Substitutions in a nanobody against a putative zinc ribbon protein

Target, a putative zinc ribbon domain-containing protein from Methanomicrobiaceae (possibly one domain of it): MNEQNEELFCQSCGIRIKSSDEQGTEKDGSKSPHYCSYCYMRGEFLQADITVNEMIELSAVKANKINVMPYDEAKKLNSVVIPGLKRWRE

Starting nanobody: EVQLQASGGGLVQPGGSLRLSCAASGITSSIGVMSWYRQAPGKQREVVATINSDGEIVYQDSVEGRFTISRDMAKNTVYLQMNSLKPEDTAVYFCNALRNGDGAIGYWGQGTQVTVSS

Backbone model:
Amino acid sequence: MNEQNEELFCQSCGIRIKSSDEQGTEKDGSKSPHYCSYCYMRGEFLQADITVNEMIELSAVKANKINVMPYDEAKKLNSVVIPGLKRWRE
Amino acid sequence: EVQLQASGGGLVQPGGSLRLSCAASGITSSIGVMSWYRQAPGKQREVVATINSDGEIVYQDSVEGRFTISRDMAKNTVYLQMNSLKPEDTAVYFCNALRNGDGAIGYWGQGTQVTVSS
Repeated sequence: MNEQNEELFCQSCGIRIKSSDEQGTEKDGSKSPHYCSYCYMRGEFLQADITVNEMIELSAVKANKINVMPYDEAKKLNSVVIPGLKRWRE
Repeated sequence: EVQLQASGGGLVQPGGSLRLSCAASGITSSIGVMSWYRQAPGKQREVVATINSDGEIVYQDSVEGRFTISRDMAKNTVYLQMNSLKPEDTAVYFCNALRNGDGAIGYWGQGTQVTVSS
């Protein structure tokens, strides 16, 4: 059955993934079920050494550039969302 | 299946109060983040208040001091107490739940209309 109101969210940076074009890719080129193309391509994180706090900042900058969410609002939201995402949990 | 049911909207005069609630059902795993969003006609949906599983809370600047988010972990329910309401708070309010960890999926509830008018 269709579950309306479900959306895929990147488990690295927290953005909503609206289409397969925004999904990241595994090493074999298949679409990632967890991560977006800004974070994860061909089986590797693009910013592999980044800390969770740096990702909070980076994702807020990106949200401002592409989504129209003000940087400060995005940073506040990210600070309570991103630490719990799959990439950053332990 | 996961369902979110929001309630508590209505028509209220400026300066009045409303309490929204959103109960999540069908959940077999932990919910990490619950949020309230709102959308006024012709405007983009915006986050109003967010609470995570550690109890950390953030508010949009325009509502801080007037709105209070809280959650009942046993009932998987989030609340939004709205005081000192202003006409600019008029919007459809939506709840959103994001599963912790392995879940890549966020869930939206149906919206509830809040109208602040004299």

The site has two parts. The nanobody's CDR3 lies along a loop near the target's N-terminus, around N5 to Q11, while CDR1, CDR2 and nearby framework residues face a helical patch containing the target's K76, L77, V80 and V81. Residues are numbered sequentially along each chain, not by an antibody scheme.

All structures and binding changes here come from computer prediction, not from the lab. Each mutant is compared with the parent sequence, meaning the best design up to that point, and every substitution is in the nanobody.

1. Problem: N52, in CDR2, rests against the target's V80 and hydrogen-bonds to its backbone. Does N52D make the nanobody stick better? Solution: No, predicted binding is far worse. The mutant has no reliable modelled pose, so its contacts cannot be read. Asparagine can donate a hydrogen bond to a backbone carbonyl, whereas charged aspartate cannot, and it may also be costly to bury beside valine.

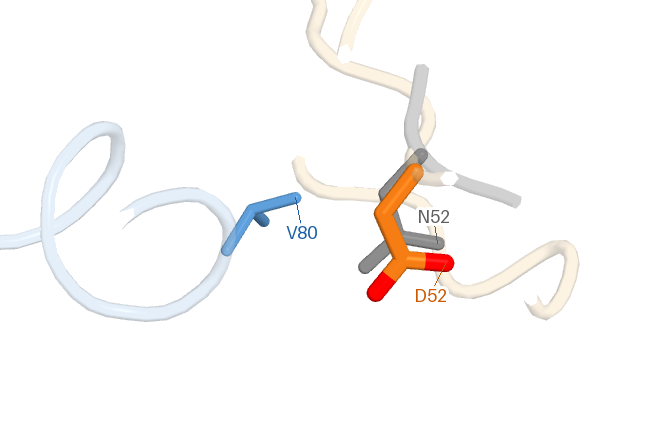
N52D beside V80, with the old side chain in gray, the new one in orange and the target's residues in blue. Here and below, any dashes link polar atoms that lie close in one sampled model; the text follows the consensus of the predictions, so the two can differ.

2. Problem: L98, in CDR3, lies against the ring of the target's F9. Is L98I a neutral change? Solution: No, it is predicted to be detrimental, and the binding arrangement becomes uncertain. Isoleucine is just as large and hydrophobic as leucine but branches nearer the backbone, which suggests that shape matters at this contact.

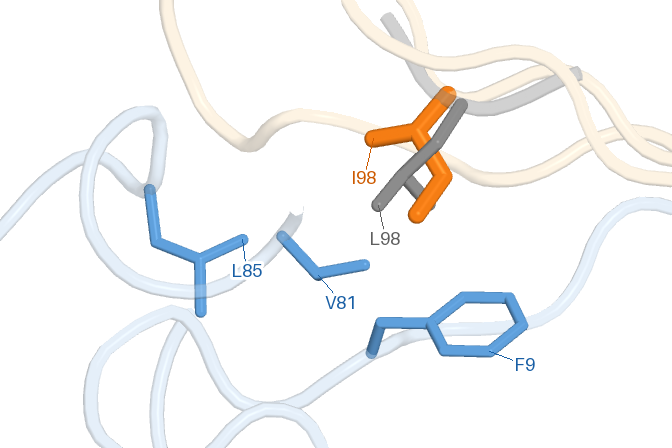
L98I with the target's F9, V81 and L85.

3. Problem: N52R replaces the amide that bonds to the backbone of the target's V80 with a long, positive side chain. Is this mutant expected to keep, gain or lose binding? Solution: It is likely to lose a great deal, and no dependable complex emerges. Arginine can donate hydrogen bonds but is probably too long to make this one. With both charges faring badly, the position seems to suit a compact, neutral amide.

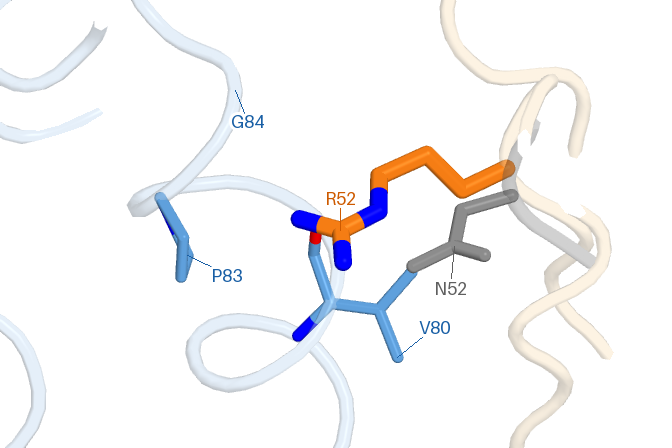
N52R with the target's V80, P83 and G84.

4. Problem: A104, in CDR3, makes a backbone-to-backbone hydrogen bond with the target's F9 and touches its Q11. Does A104W improve or worsen binding? Solution: It worsens predicted binding and leaves the nanobody's placement in doubt. Backbone pairing requires the chains to lie close together, and a bulky indole may hold them apart.

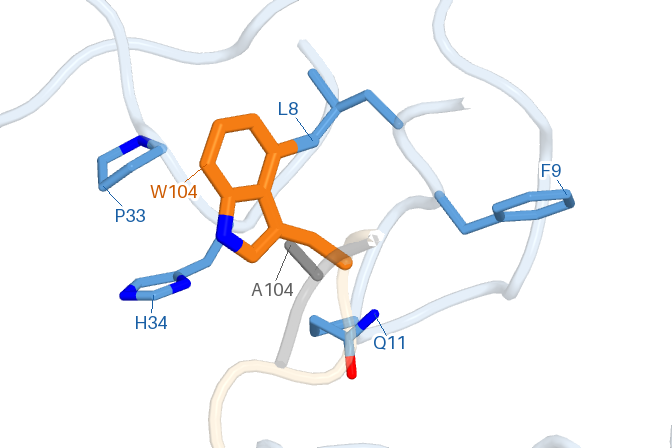
A104W with the target's L8, F9, Q11, P33 and H34.

5. Problem: I105, in CDR3, sits against the target's E6, and the claim is that I105Y makes a better binder than the parent sequence. Agree or disagree? Solution: Disagree; it is predicted to bind worse, with no trustworthy pose. Isoleucine favors an extended backbone, and the larger tyrosine may fit less well in this closely paired stretch, although that is only a guess.

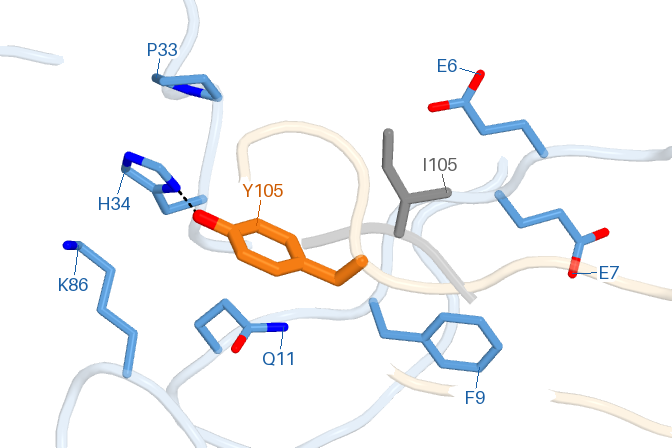
I105Y with nearby target residues, including E6, E7 and F9.

6. Problem: E56, in CDR2, only grazes the target's V80. Is there any binding penalty from E56F? Solution: Yes, a large predicted penalty, and the mutant finds no settled position. A phenyl ring near a valine might seem a good match, and the loss of so slight a contact does not explain the result.

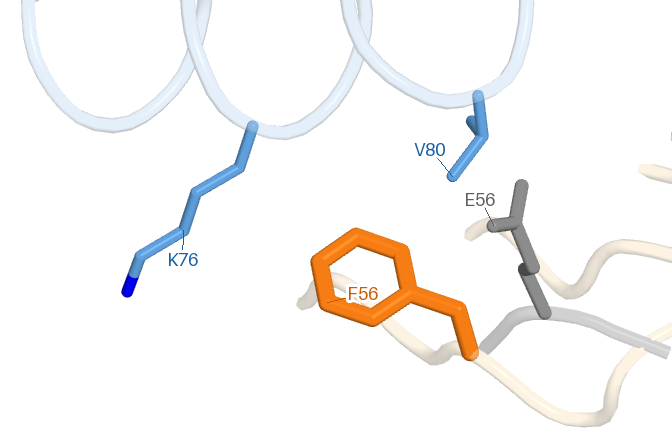
E56F with the target's K76 and V80.

7. Problem: E56T puts a small, uncharged polar residue at the same marginal contact with the target's V80. Does it help the nanobody hold on? Solution: No, computed binding is much worse, again without a reliable pose. Excess bulk cannot be the common cause at this position, so the glutamate itself may contribute something.

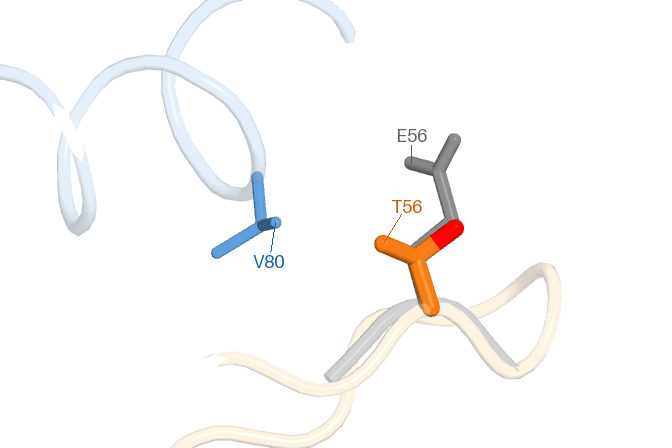
E56T laid onto the parent sequence's pose, beside the target's V80.

8. Problem: L98A trims the CDR3 leucine that meets the target's F9 to a methyl group. Is that neutral for binding? Solution: No, the prediction is that it does harm, and the docking is uncertain. Alanine probably cannot reach the ring. Together with the isoleucine mutant, this points to a need for both the reach and the shape of leucine.

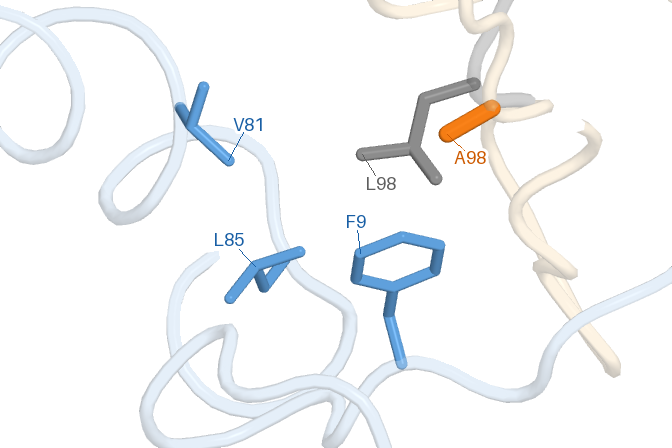
L98A with the target's F9, V81 and L85.

9. Problem: L98E exchanges that leucine against the target's F9 for an acid. Should the mutant keep, gain or lose binding? Solution: It is expected to lose heavily, more than with isoleucine or alanine, and it yields no credible pose. Beyond removing leucine's fit, it would probably force a carboxylate to shed water against a nonpolar surface.

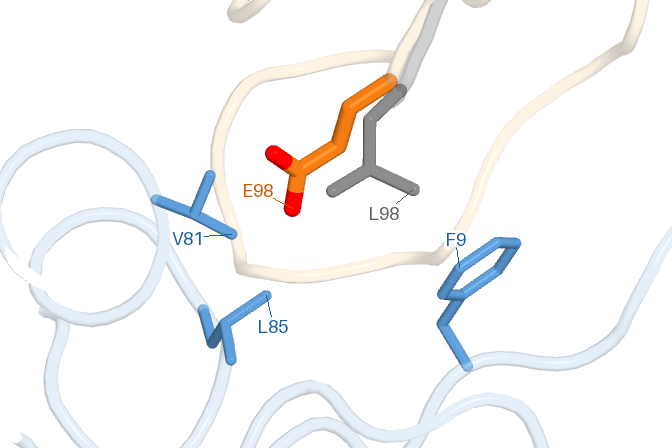
L98E laid onto the parent sequence's pose, with the target's F9, V81 and L85.

10. Problem: D102, in CDR3, forms a salt bridge with the target's K86. Does D102E improve or worsen binding? Solution: Neither; it looks neutral in the prediction. The longer acid lies against the target's H34 and no longer pairs with K86. Either the new contact compensates or the salt bridge is worth little, as is common for ion pairs exposed to water. The substitution is not kept.

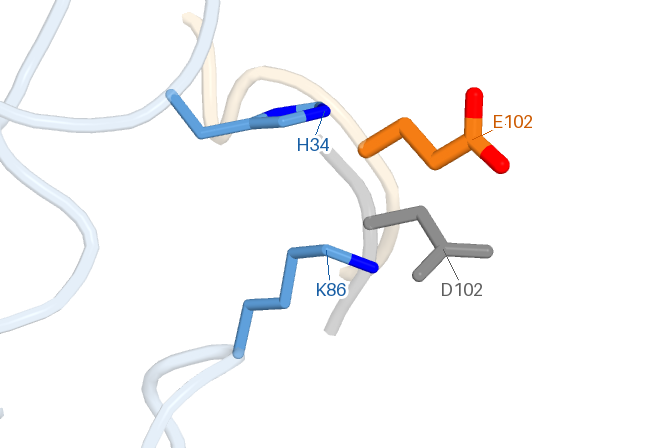
D102E with the target's H34 and K86.

11. Problem: G106, in CDR3, pairs its backbone with that of the target's E7 through a hydrogen bond. The claim is that G106F outdoes the parent sequence. Agree or disagree? Solution: Disagree; modelled binding is far worse, and no stable placement is found. There is probably too little room for a phenyl ring where the two backbones meet.

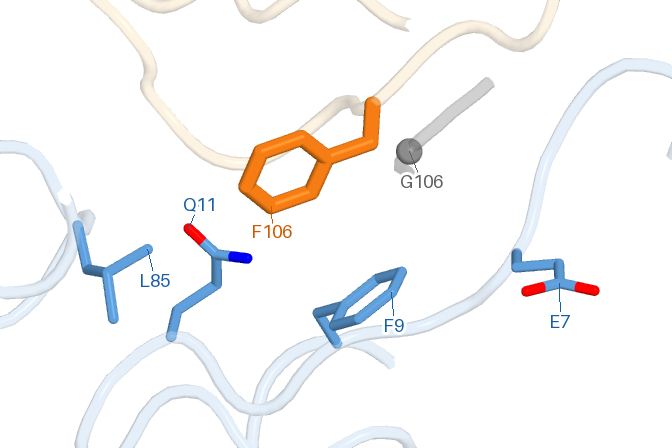
G106F with the target's E7, F9, Q11 and L85.

12. Problem: V58, in CDR2, nestles against the target's K76 and V80. Does V58L carry a binding penalty? Solution: Yes, a severe one is predicted, and the complex is no longer well defined. Leucine adds just one carbon but moves the branch outward, which may be enough to spoil a snug fit against the helix.

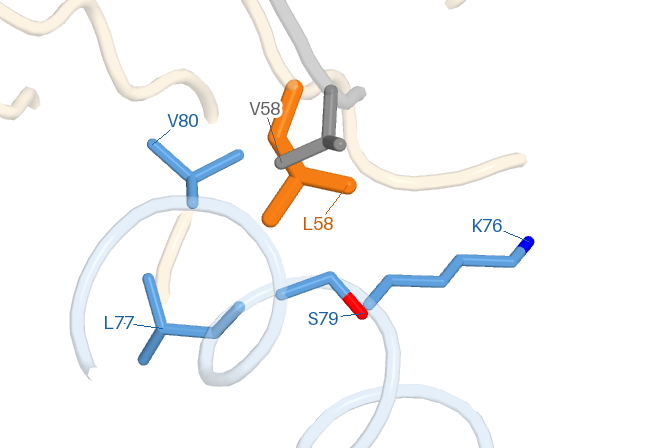
V58L with the target's K76, L77, S79 and V80.

13. Problem: E56P puts proline in place of the CDR2 glutamate that brushes the target's V80. Does the nanobody stick better? Solution: No, predicted binding falls sharply and the pose is unresolved. Proline could distort the loop, but phenylalanine and threonine fare just as badly. The shared loss of glutamate may affect CDR2's shape or charge balance; the contacts do not say.

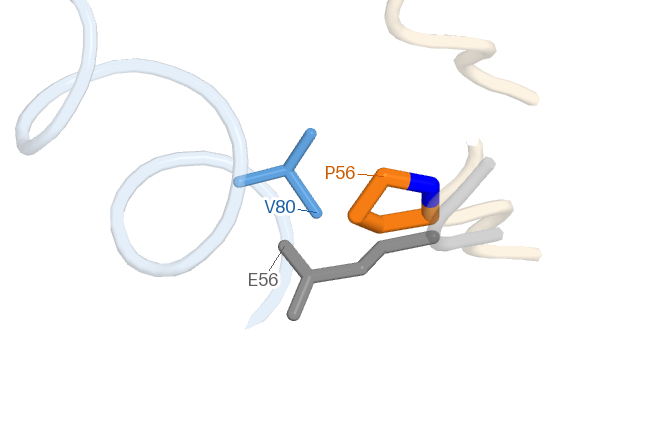
E56P beside the target's V80.

14. Problem: G106S adds a small polar side chain to the glycine that bonds with the backbone of the target's E7. Is this a neutral change? Solution: No, it is predicted to be beneficial. S106 keeps the backbone bond and now touches the target's F9. Elsewhere, the nanobody's L98 gains contact with the target's V81, and its A104 packs against F9. Serine seems to fill a space too small for phenylalanine, and may steady CDR3 by being less flexible than glycine. This mutant becomes the parent sequence.

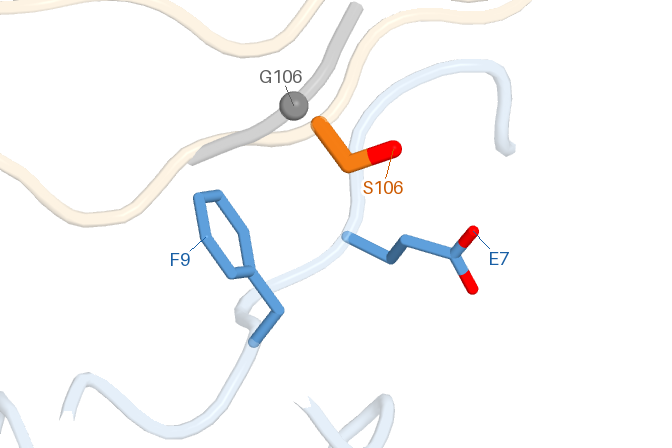
G106S with the target's E7 and F9.

15. Problem: In the parent sequence, now carrying S106, the CDR3 residue G103 has no lasting contact with the target. Is G103P expected to keep, gain or lose binding? Solution: It is likely to gain a great deal. P103 presses against the target's L8. Its ring supplies a nonpolar surface that glycine lacks, and probably also holds the loop near its bound shape, so that less flexibility is lost on binding. G103P joins G106S in the parent sequence.

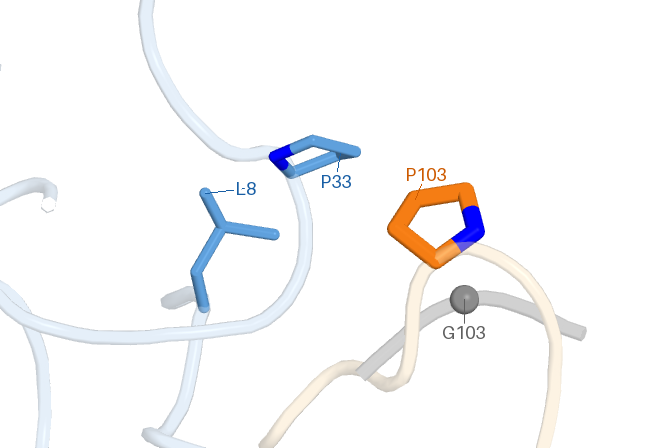
G103P with the target's L8 and P33.

16. Problem: R99, in CDR3, makes only glancing contact with the target's F9. Does R99A improve or worsen binding? Solution: It improves predicted binding. A99 is just as marginal to F9, but the nanobody's P103 now also meets the target's P33. The benefit therefore looks indirect: removing a long, charged side chain may let CDR3 settle more closely. The substitution is kept.

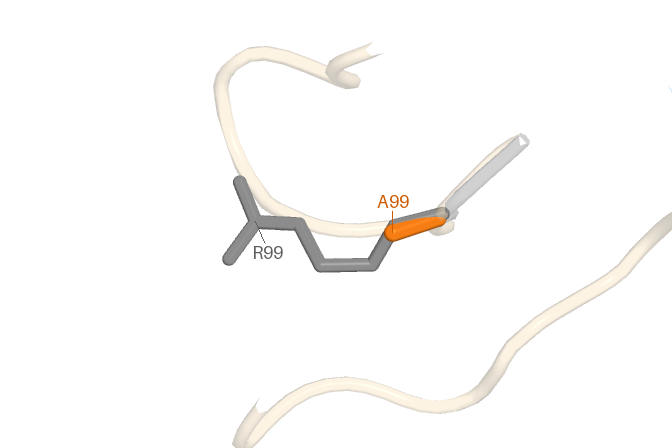
R99A, with no target residue close enough to be drawn.

The best design overall combines R99A, G103P and G106S. It is predicted to bind far better than the starting nanobody, and its interface is modelled with confidence.

Final nanobody: EVQLQASGGGLVQPGGSLRLSCAASGITSSIGVMSWYRQAPGKQREVVATINSDGEIVYQDSVEGRFTISRDMAKNTVYLQMNSLKPEDTAVYFCNALANGDPAISYWGQGTQVTVSS

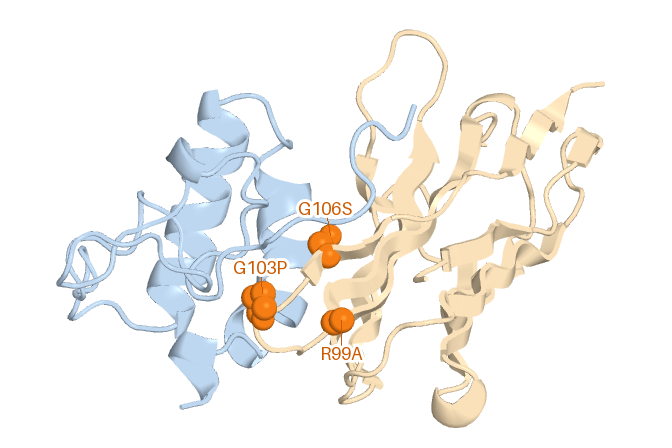
The whole final complex, with the target in pale blue, the nanobody in pale orange and the side chains that differ from the start as orange spheres.

What does this target want from a binder? Along its N-terminal loop, the predictions favor a closely fitted CDR3. In the final model, the nanobody's S106 and W108 pair with the target's backbone at E7 and N5, and S106 and N96 hydrogen-bond to the target's R16. The preferred side chains are a small serine at 106, alanine at 104 against the target's F9 and Q11, isoleucine at 105 against its E6, and proline at 103 against its L8 and P33. Leucine at 98 spans the two parts of the site by touching the target's F9 and V81. Alanine does better than arginine at 99, and either acid serves at 102 in the starting design.

On the helical patch, the predictions favor keeping the nanobody's original residues: a neutral amide at 52 for the backbone of the target's V80, a compact valine at 58 against its K76 and V80, and glutamate at 56 despite its slight contact. The nanobody's V33 and T50 also pack on this patch, and its D61 forms a salt bridge with the target's K76, though these positions are untested.

The changes the predictions disfavor are aromatic rings at 104 to 106, a charge at 52, a shorter, differently branched or acidic residue at 98, leucine at 58, and every replacement tried at 56.